Q: How does an antibody grip a site where aromatic rings lie among both positive and negative charges? The target is the hypervirulence associated protein TUDOR domain-containing protein from Alphaproteobacteria, and the binder is an antibody Fv.

Target sequence: MTTPYETGTRVEWDWGRGTAQGFITETFTQPVARTLKGAHVKRNASDDNPAYLIRHDSGSDVLKSHSELREA

Starting design: VH: QVQLVQSGAEVKKPGASVKVSCKASGYTFTNSYINWMRQAPGQGLEWMGWIFVKVAITKYADKFQGRVTFTLDTSISTAYMELSRLRSDDTAVYYCAREAVGGGTQFDYWGQGTLVTVSS VL: DVVMTQSPLSLPVTLGQPASISCRSSQSLVDEDGVNLLHWYLQKPGQSPQLLIYKVSDRFSGVPDRFSGSGSGTDFTLKISRVEAEDVGVYYCMQSVQLPFTFGQGTKLEIK

Predicted complex (target, then binder):
Amino acid sequence: MTTPYETGTRVEWDWGRGTAQGFITETFTQPVARTLKGAHVKRNASDDNPAYLIRHDSGSDVLKSHSELREA
Amino acid sequence: QVQLVQSGAEVKKPGASVKVSCKASGYTFTNSYINWMRQAPGQGLEWMGWIFVKVAITKYADKFQGRVTFTLDTSISTAYMELSRLRSDDTAVYYCAREAVGGGTQFDYWGQGTLVTVSS
Amino acid sequence: DVVMTQSPLSLPVTLGQPASISCRSSQSLVDEDGVNLLHWYLQKPGQSPQLLIYKVSDRFSGVPDRFSGSGSGTDFTLKISRVEAEDVGVYYCMQSVQLPFTFGQGTKLEIK
């Protein structure tokens, strides 16, 4: 059973040879797609693997699955 | 139509605080960011920070950290910027702006600006 | 901080003639997804800034097609194919690839 991160939770994910961090802005438990900076990004969100919009510390937005994230 | 309407001009003495309001209409306020900029007379634009409305998470430019506070009253779709310990070089027009959707963080709609004059 | 440098700072132009404004950044404006996060604003006399072009070349709603943007990395250009009287004002570039977001110093376009 996966407990979704709350909006505002600080998370991190692997990026290149390091990590990136940001905060959760929206949670999805059904398949989701967004156009982010002109790219069509999809995640097949479910109750077992939610997806999230995240404001990256650089100031941009990303879409990530729960399985890609850990609490920071 | 999207509109941001700011509070009126203010005259302050050094050491005081000022609070500028920014009332939004014509879009869903809660899933948005409000950014604040300022423009000193005859000068360019300077970014001060943002607030994510839904949960009131803020980011301030380092230059203003410790002196600026962003707040909200979501019942009236209004954002506030408060700047404390004012000094004469804080004299500027202060703007609120909405971030466009789509993750590029450009500012598609701006308030009309609020002149804050700091003088003895 | 990313320094944004515009040239020229003052640009007198004859009505109906083309205009070109340069914006250079001290660091690449290409983000992790290969997108250049460079935007242009126009501040007409006595008004607040208004979005003109975003992501280098995308025109904001209602912006005439005589405005175009180009460039990548650290070197960007705004062009107006035929200047009209309503184009008078100060043009600013802005980067949003990293915090703090920063603006160029502005280019004042005037009709001569």
């Amino acid at each position: 059973m996966t407990t979704p991160y709350e909006t505002g939770t600080r998370v991190e994910w692997d990026w290149g040879r390091g990590t990136a961090q940001g905060f959760i802005t929206e949670t999805f438990t059904q398949p989701v797609a967004r156009t982010l900076k002109g790219a069509h990004v999809k995640r097949n969100a479910s109750d077992d693997n939610p997806a999230y919009l995240i404001r990256h510390d650089s100031g941009s937005d990303v879409l990530k699955s729960h399985s890609e994230l850990r609490e920071a | 139509q999207v509109q941001l309407v700011q509070s009126g001009a203010e005259v302050k003495k050094p050491g005081a605080s000022v609070k500028v309001s920014c009332k939004a209409s014509g879009y869903t306020f809660t899933n948005s960011y409000i950014n604040w900029m300022r423009q000193a007379p005859g000068q360019g634009l300077e970014w001060m920070g943002w607030i994510f409305v839904k949960v009131a998470i803020t980011k301030y430019a380092d230059k203003f950290q410790g002196r600026v506070t962003f707040t909200l009253d979501t019942s009236i779709s209004t954002a506030y910027m408060e700047l404390s310990r004012l000094r004469s070089d804080d004299t500027a027009v202060y703007y609120c702006a909405r971030e466009a959707v789509g993750g590029g963080t450009q500012f598609d709609y701006w308030g009309q600006g609020t002149l804050v004059t700091v003088s003895s | 901080d990313v320094v944004m440098t515009q040239s020229p700072l003052s640009l007198p132009v004859t009505l109906g003639q083309p205009a070109s404004i340069s914006c250079r950044s001290s660091q690449s404006l290409v983000d992790e997804d290969g997108v250049n996060l460079l935007h242009w604003y126009l501040q007409k006399p006595g008004q607040s800034p208004q979005l003109l072009i975003y992501k280098v070349s995308d025109r904001f709603s209602g912006v005439p097609d005589r405005f175009s943007g180009s460039g990548s990395g650290t070197d960007f250009t705004l062009k107006i194919s035929r200047v009209e009287a309503e184009d008078v004002g100060v043009y600013y570039c802005m980067q949003s690839v990293q915090l703090p977001f920063t603006f160029g110093q502005g280019t004042k376009l005037e009709i001569k």

A: It has to cover nonpolar surface while giving charged groups partners to replace the water they lose. Every structure and outcome here is computed, and none comes from a binding measurement.

Binder residues carry H: for the heavy chain or L: for the light, and target residues have no prefix. Numbering is sequential along each chain. At the start, the heavy chain lies over target F23 and R55, while the light chain gathers around K37. Each mutant is made from the working design, the best so far, and compared with it.

Q: H:G103, in CDR-H3, only grazes target K37, S60 and D61. Does H:G103W hurt or help binding?

A: Neither, by prediction. The tryptophan merely brushes D61, and small shifts elsewhere include a hydrogen bond from the H:G102 backbone to D61. The ring seems to find room but little to hold, so glycine stays.

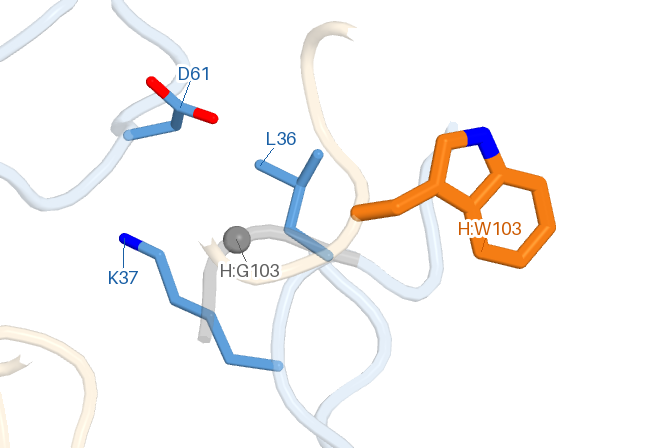
H:G103W near target L36, K37 and D61, with the old side chain gray, the new one orange and target residues blue. Each close-up shows one of several predicted models, with close polar atoms joined by dashes; the description keeps to bonds found in a majority of the models.

Q: H:Y33, in CDR-H1, rests against F23 and R55 and hydrogen-bonds to R55. What happens to binding in the H:Y33D mutant?

A: It is predicted to fall sharply, and the complex has no reliable pose. An acid might seem a good partner for arginine, but aspartate probably lacks both the reach and the broad face of tyrosine.

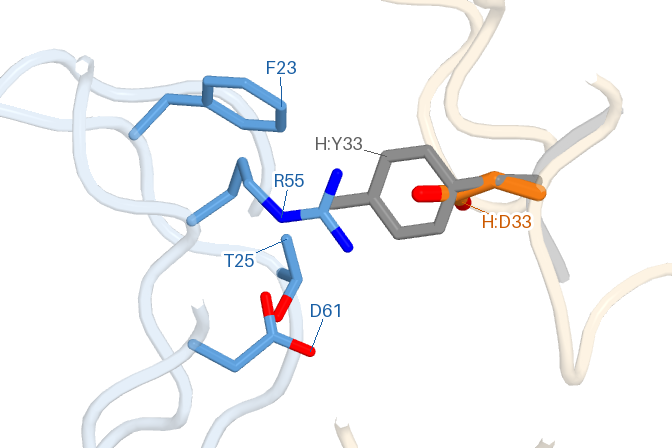
H:Y33D laid onto the working design's pose, with target F23, T25, R55 and D61.

Q: H:G104, in CDR-H3, is in faint contact with K37. Does H:G104Y bind more tightly than the working design?

A: No, it is expected to bind less tightly. Its placement is too uncertain to read contacts from, but the loop may need glycine's small size or backbone freedom here.

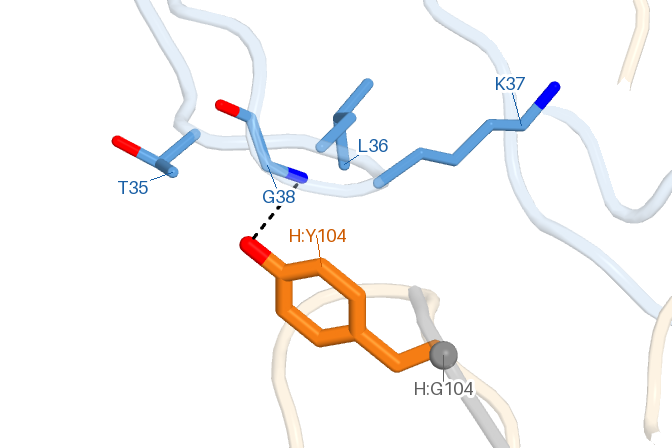
H:G104Y beside target T35, L36, K37 and G38.

Q: H:I57, in CDR-H2, sits against G8 and F23. How does H:I57Y compare with the working design?

A: It probably underperforms, and no trustworthy pose emerges. Isoleucine may fit beside F23 in a way that a longer, flat ring cannot.

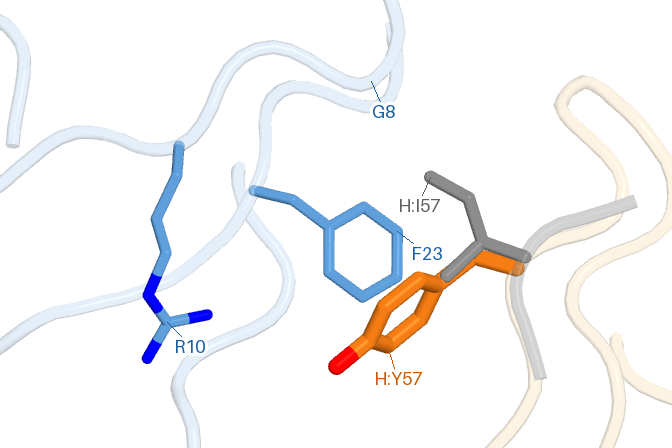
H:I57Y superimposed on the working design's pose, with target G8, R10 and F23.

Q: I only have budget for mutants that improve binding. Does H:Y33L, replacing the tyrosine that meets F23 and R55, qualify?

A: It doesn't; predicted binding drops steeply, with no dependable pose. Leucine is nonpolar but has neither ring nor hydroxyl. Since aspartate also fails, the position likely needs tyrosine's combination of shape and hydrogen bonding.

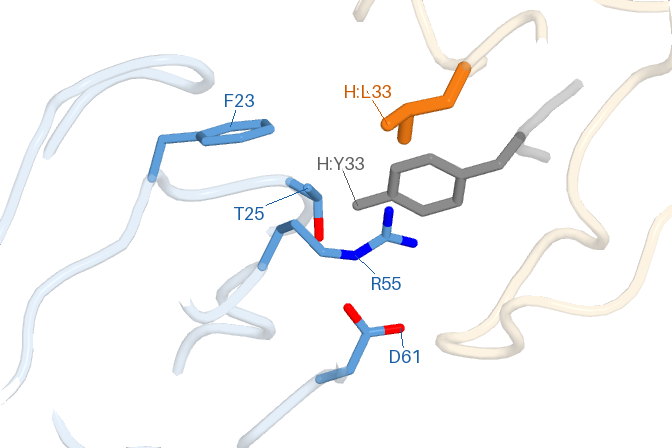
H:Y33L with target F23, T25, R55 and D61.

Q: H:T105, in CDR-H3, just brushes R55 and G59. Does H:T105D help or hurt?

A: Neither, as modelled, so it is not kept. Aspartate forms a salt bridge with R55 but also sits near the negative D61, and the repulsion may cancel the gain.

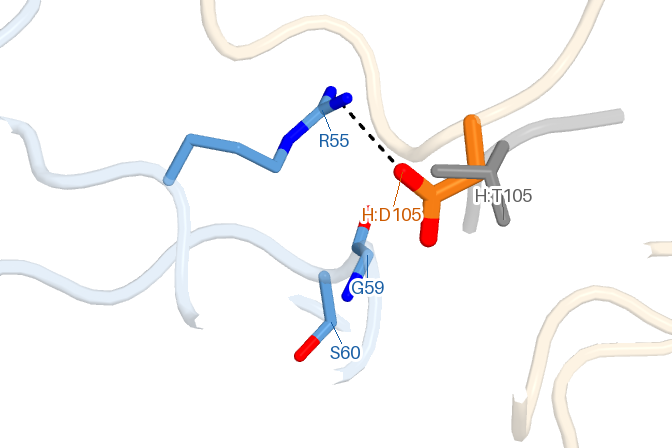
H:T105D near target R55, G59 and S60.

Q: H:E99, also in CDR-H3, forms a salt bridge with R55. What happens to binding with H:E99D?

A: It is expected to stay put. The shorter acid still reaches R55, and the backbones of H:G102 and H:G103 gain hydrogen bonds to D61. Charge appears to matter more than length here. The working design retains glutamate.

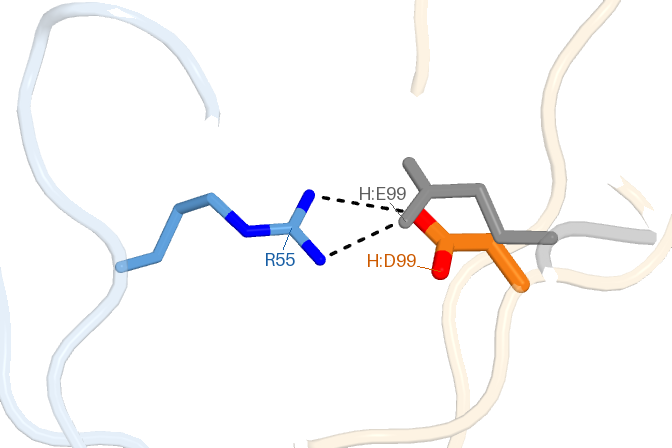
H:E99D with target R55.

Q: Back at H:G104, which hardly meets K37, does H:G104W bind more tightly?

A: No, less tightly in the prediction, and its pose is unresolved. Both aromatic replacements lose ground, which suggests that this point in the loop tolerates bulk poorly, although neighbouring H:G103 accepts tryptophan.

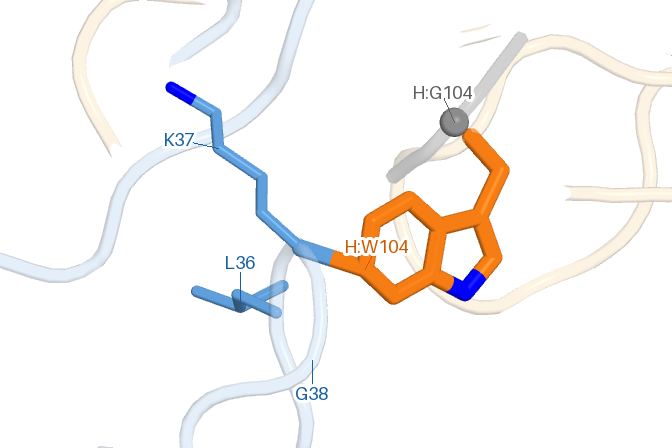
H:G104W beside target L36, K37 and G38.

Q: Evaluate H:T105N, at the threonine that lightly touches R55 and G59.

A: It probably outperforms the working design, and it is carried forward. Asparagine hydrogen-bonds to the backbone of G59. It is about the size of aspartate, but its neutral amide can donate a hydrogen bond and adds no charge near D61. That may explain the gain, which comes even though H:E99 now lies close to D61.

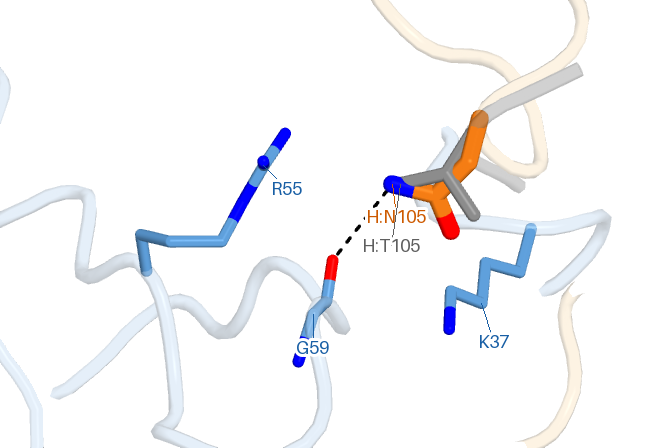
H:T105N with target K37, R55 and G59.

Q: H:K54, in CDR-H2, scarcely reaches T7. Does H:K54N earn a place in my budget?

A: It doesn't; computed binding goes down. Asparagine settles against T7, as does H:F52, while H:W50 gains contact with F23 and loses it with G59. These contacts don't clearly explain the loss.

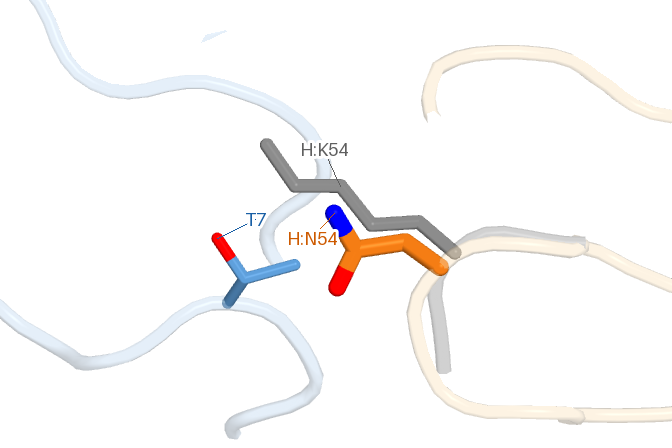
H:K54N next to target T7.

Q: Its neighbour H:V55 leans on T7. Does H:V55I hurt or help?

A: It helps, by prediction, and joins H:T105N in the working design. Isoleucine still leans on T7, and its extra carbon may improve the fit. Across the interface, L:D33 regains a salt bridge with K37 that the starting design has, and L:K55 hydrogen-bonds to the K37 backbone. Some of the benefit may therefore come from how the whole Fv sits.

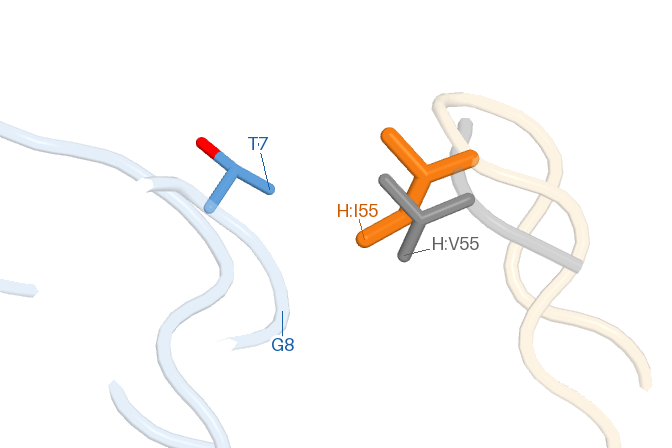
H:V55I with target T7 and G8.

Q: H:N105 now hydrogen-bonds to the G59 backbone. What happens to binding with H:N105Y?

A: It is predicted to go far down, and no reliable pose is found. Tyrosine removes the amide and is probably too large for a spot that accommodates threonine, aspartate and asparagine.

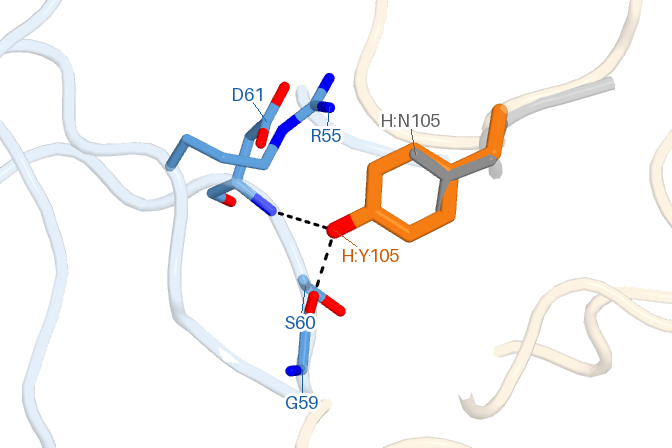
H:N105Y among target R55, G59, S60 and D61.

Q: H:I57 still contacts G8 and F23. Does H:I57W bind more tightly than the working design?

A: No, much less tightly, as modelled. Tryptophan lies against F23 and R55, and some contacts appear elsewhere, but K37 loses its salt bridge to L:D33 and its backbone hydrogen bond to L:K55. As with tyrosine, the ring may be too bulky, here apparently disturbing the light chain's hold.

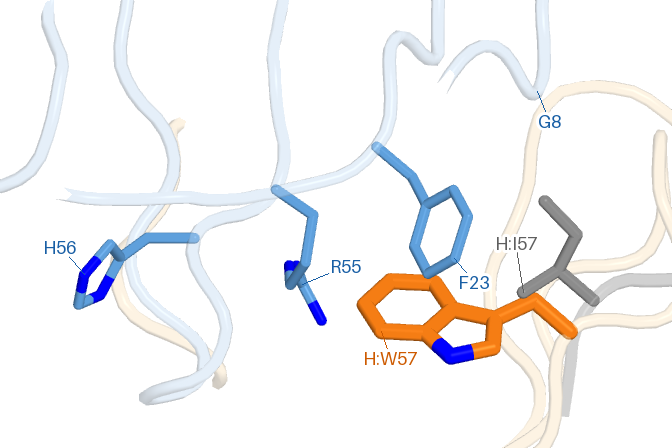
H:I57W with target G8, F23 and R55.

Q: H:F52, in CDR-H2, rests on T25. How does H:F52Y measure up?

A: It probably outperforms the working design, and is kept alongside H:T105N and H:V55I. The ring stays on T25, and L:E32 gains a salt bridge with K37. The new hydroxyl has no evident hydrogen-bond partner on the target, so the benefit may be indirect.

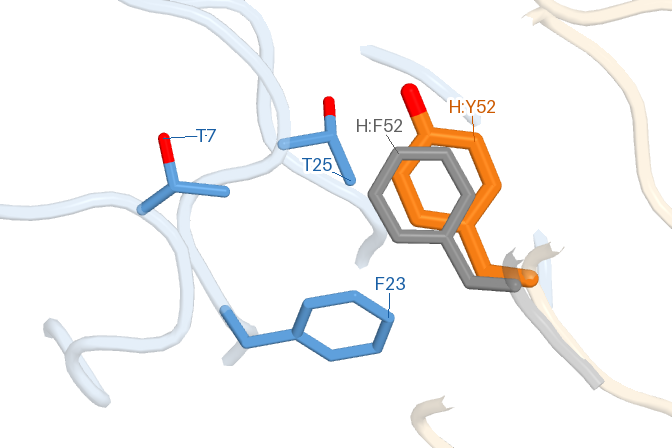
H:F52Y near target T7, F23 and T25.

Q: L:D31, in CDR-L1, lies against K37 and forms a salt bridge with it. Does L:D31Q qualify for the budget?

A: It doesn't; expected binding falls a long way. Glutamine only skims K37, which also loses its salt bridge to L:E32 and its backbone hydrogen bond to H:G102. New contacts from H:Y52 and L:V35 do not compensate. The aspartate's charge likely holds the lysine in place for its other partners.

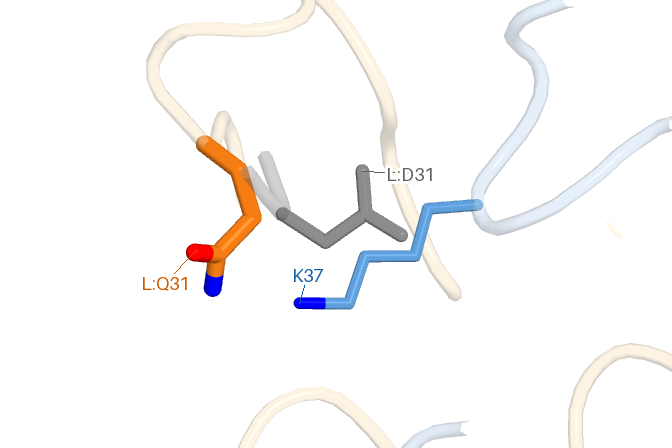
L:D31Q at target K37, with the earlier binder laid onto the mutant's pose.

Q: H:E99 pairs with R55 but also sits near the like charge of D61. Does H:E99R hurt or help?

A: It is predicted to hurt badly, leaving no convincing pose. Arginine could in principle attract D61, but it gives up the salt bridge and would put a positive charge by R55. With aspartate tolerated here, pairing with R55 seems the stronger requirement.

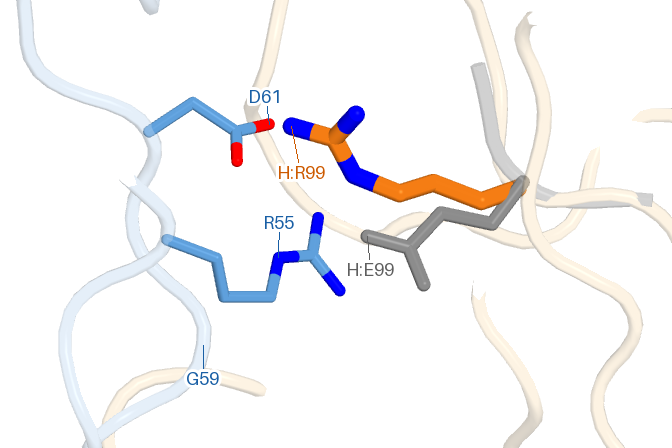
H:E99R placed on the working design's pose, with target R55, G59 and D61.

Q: Which design comes out best overall?

A: The one carrying H:F52Y, H:V55I and H:T105N. It is predicted to bind far better than the start, with moderate confidence in the modelled interface.

Final design: VH: QVQLVQSGAEVKKPGASVKVSCKASGYTFTNSYINWMRQAPGQGLEWMGWIYVKIAITKYADKFQGRVTFTLDTSISTAYMELSRLRSDDTAVYYCAREAVGGGNQFDYWGQGTLVTVSS VL: DVVMTQSPLSLPVTLGQPASISCRSSQSLVDEDGVNLLHWYLQKPGQSPQLLIYKVSDRFSGVPDRFSGSGSGTDFTLKISRVEAEDVGVYYCMQSVQLPFTFGQGTKLEIK

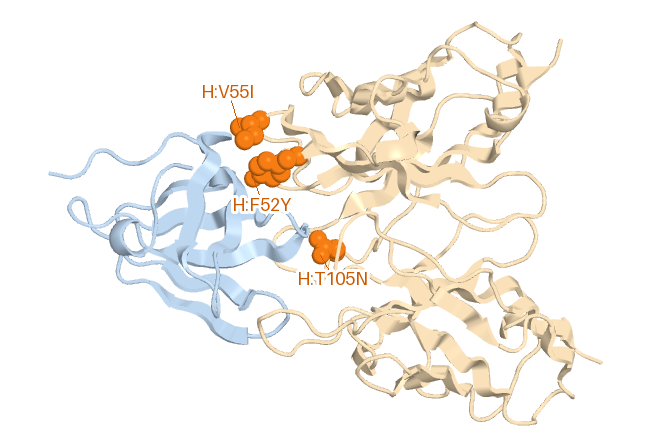
The whole final complex, with the target pale blue, the binder pale orange and the side chains that differ from the start as orange spheres.

Q: What does this target want from a binder?

A: The predictions favor acidic partners for target R55 and K37. At R55, that means glutamate or aspartate at H:99, with H:Y33 supplying a ring and a hydrogen bond and H:W50 lying alongside. At K37, it means L:D31, supported by L:E32 and L:D33, while H:G102 and L:K55 hydrogen-bond to the target backbone.

Around those anchors, they favor a small neutral amide at H:105 for the G59 backbone, tyrosine at H:52 over T25, and isoleucines at H:55 and H:57 against T7 and F23. Lysine is preferred to asparagine at H:54, for unclear reasons.

They argue against large aromatics at H:57, H:104 and H:105, against replacing H:Y33 or neutralizing L:D31, and against a positive charge at H:99. An extra acid near R55 need not pay off when it also approaches D61.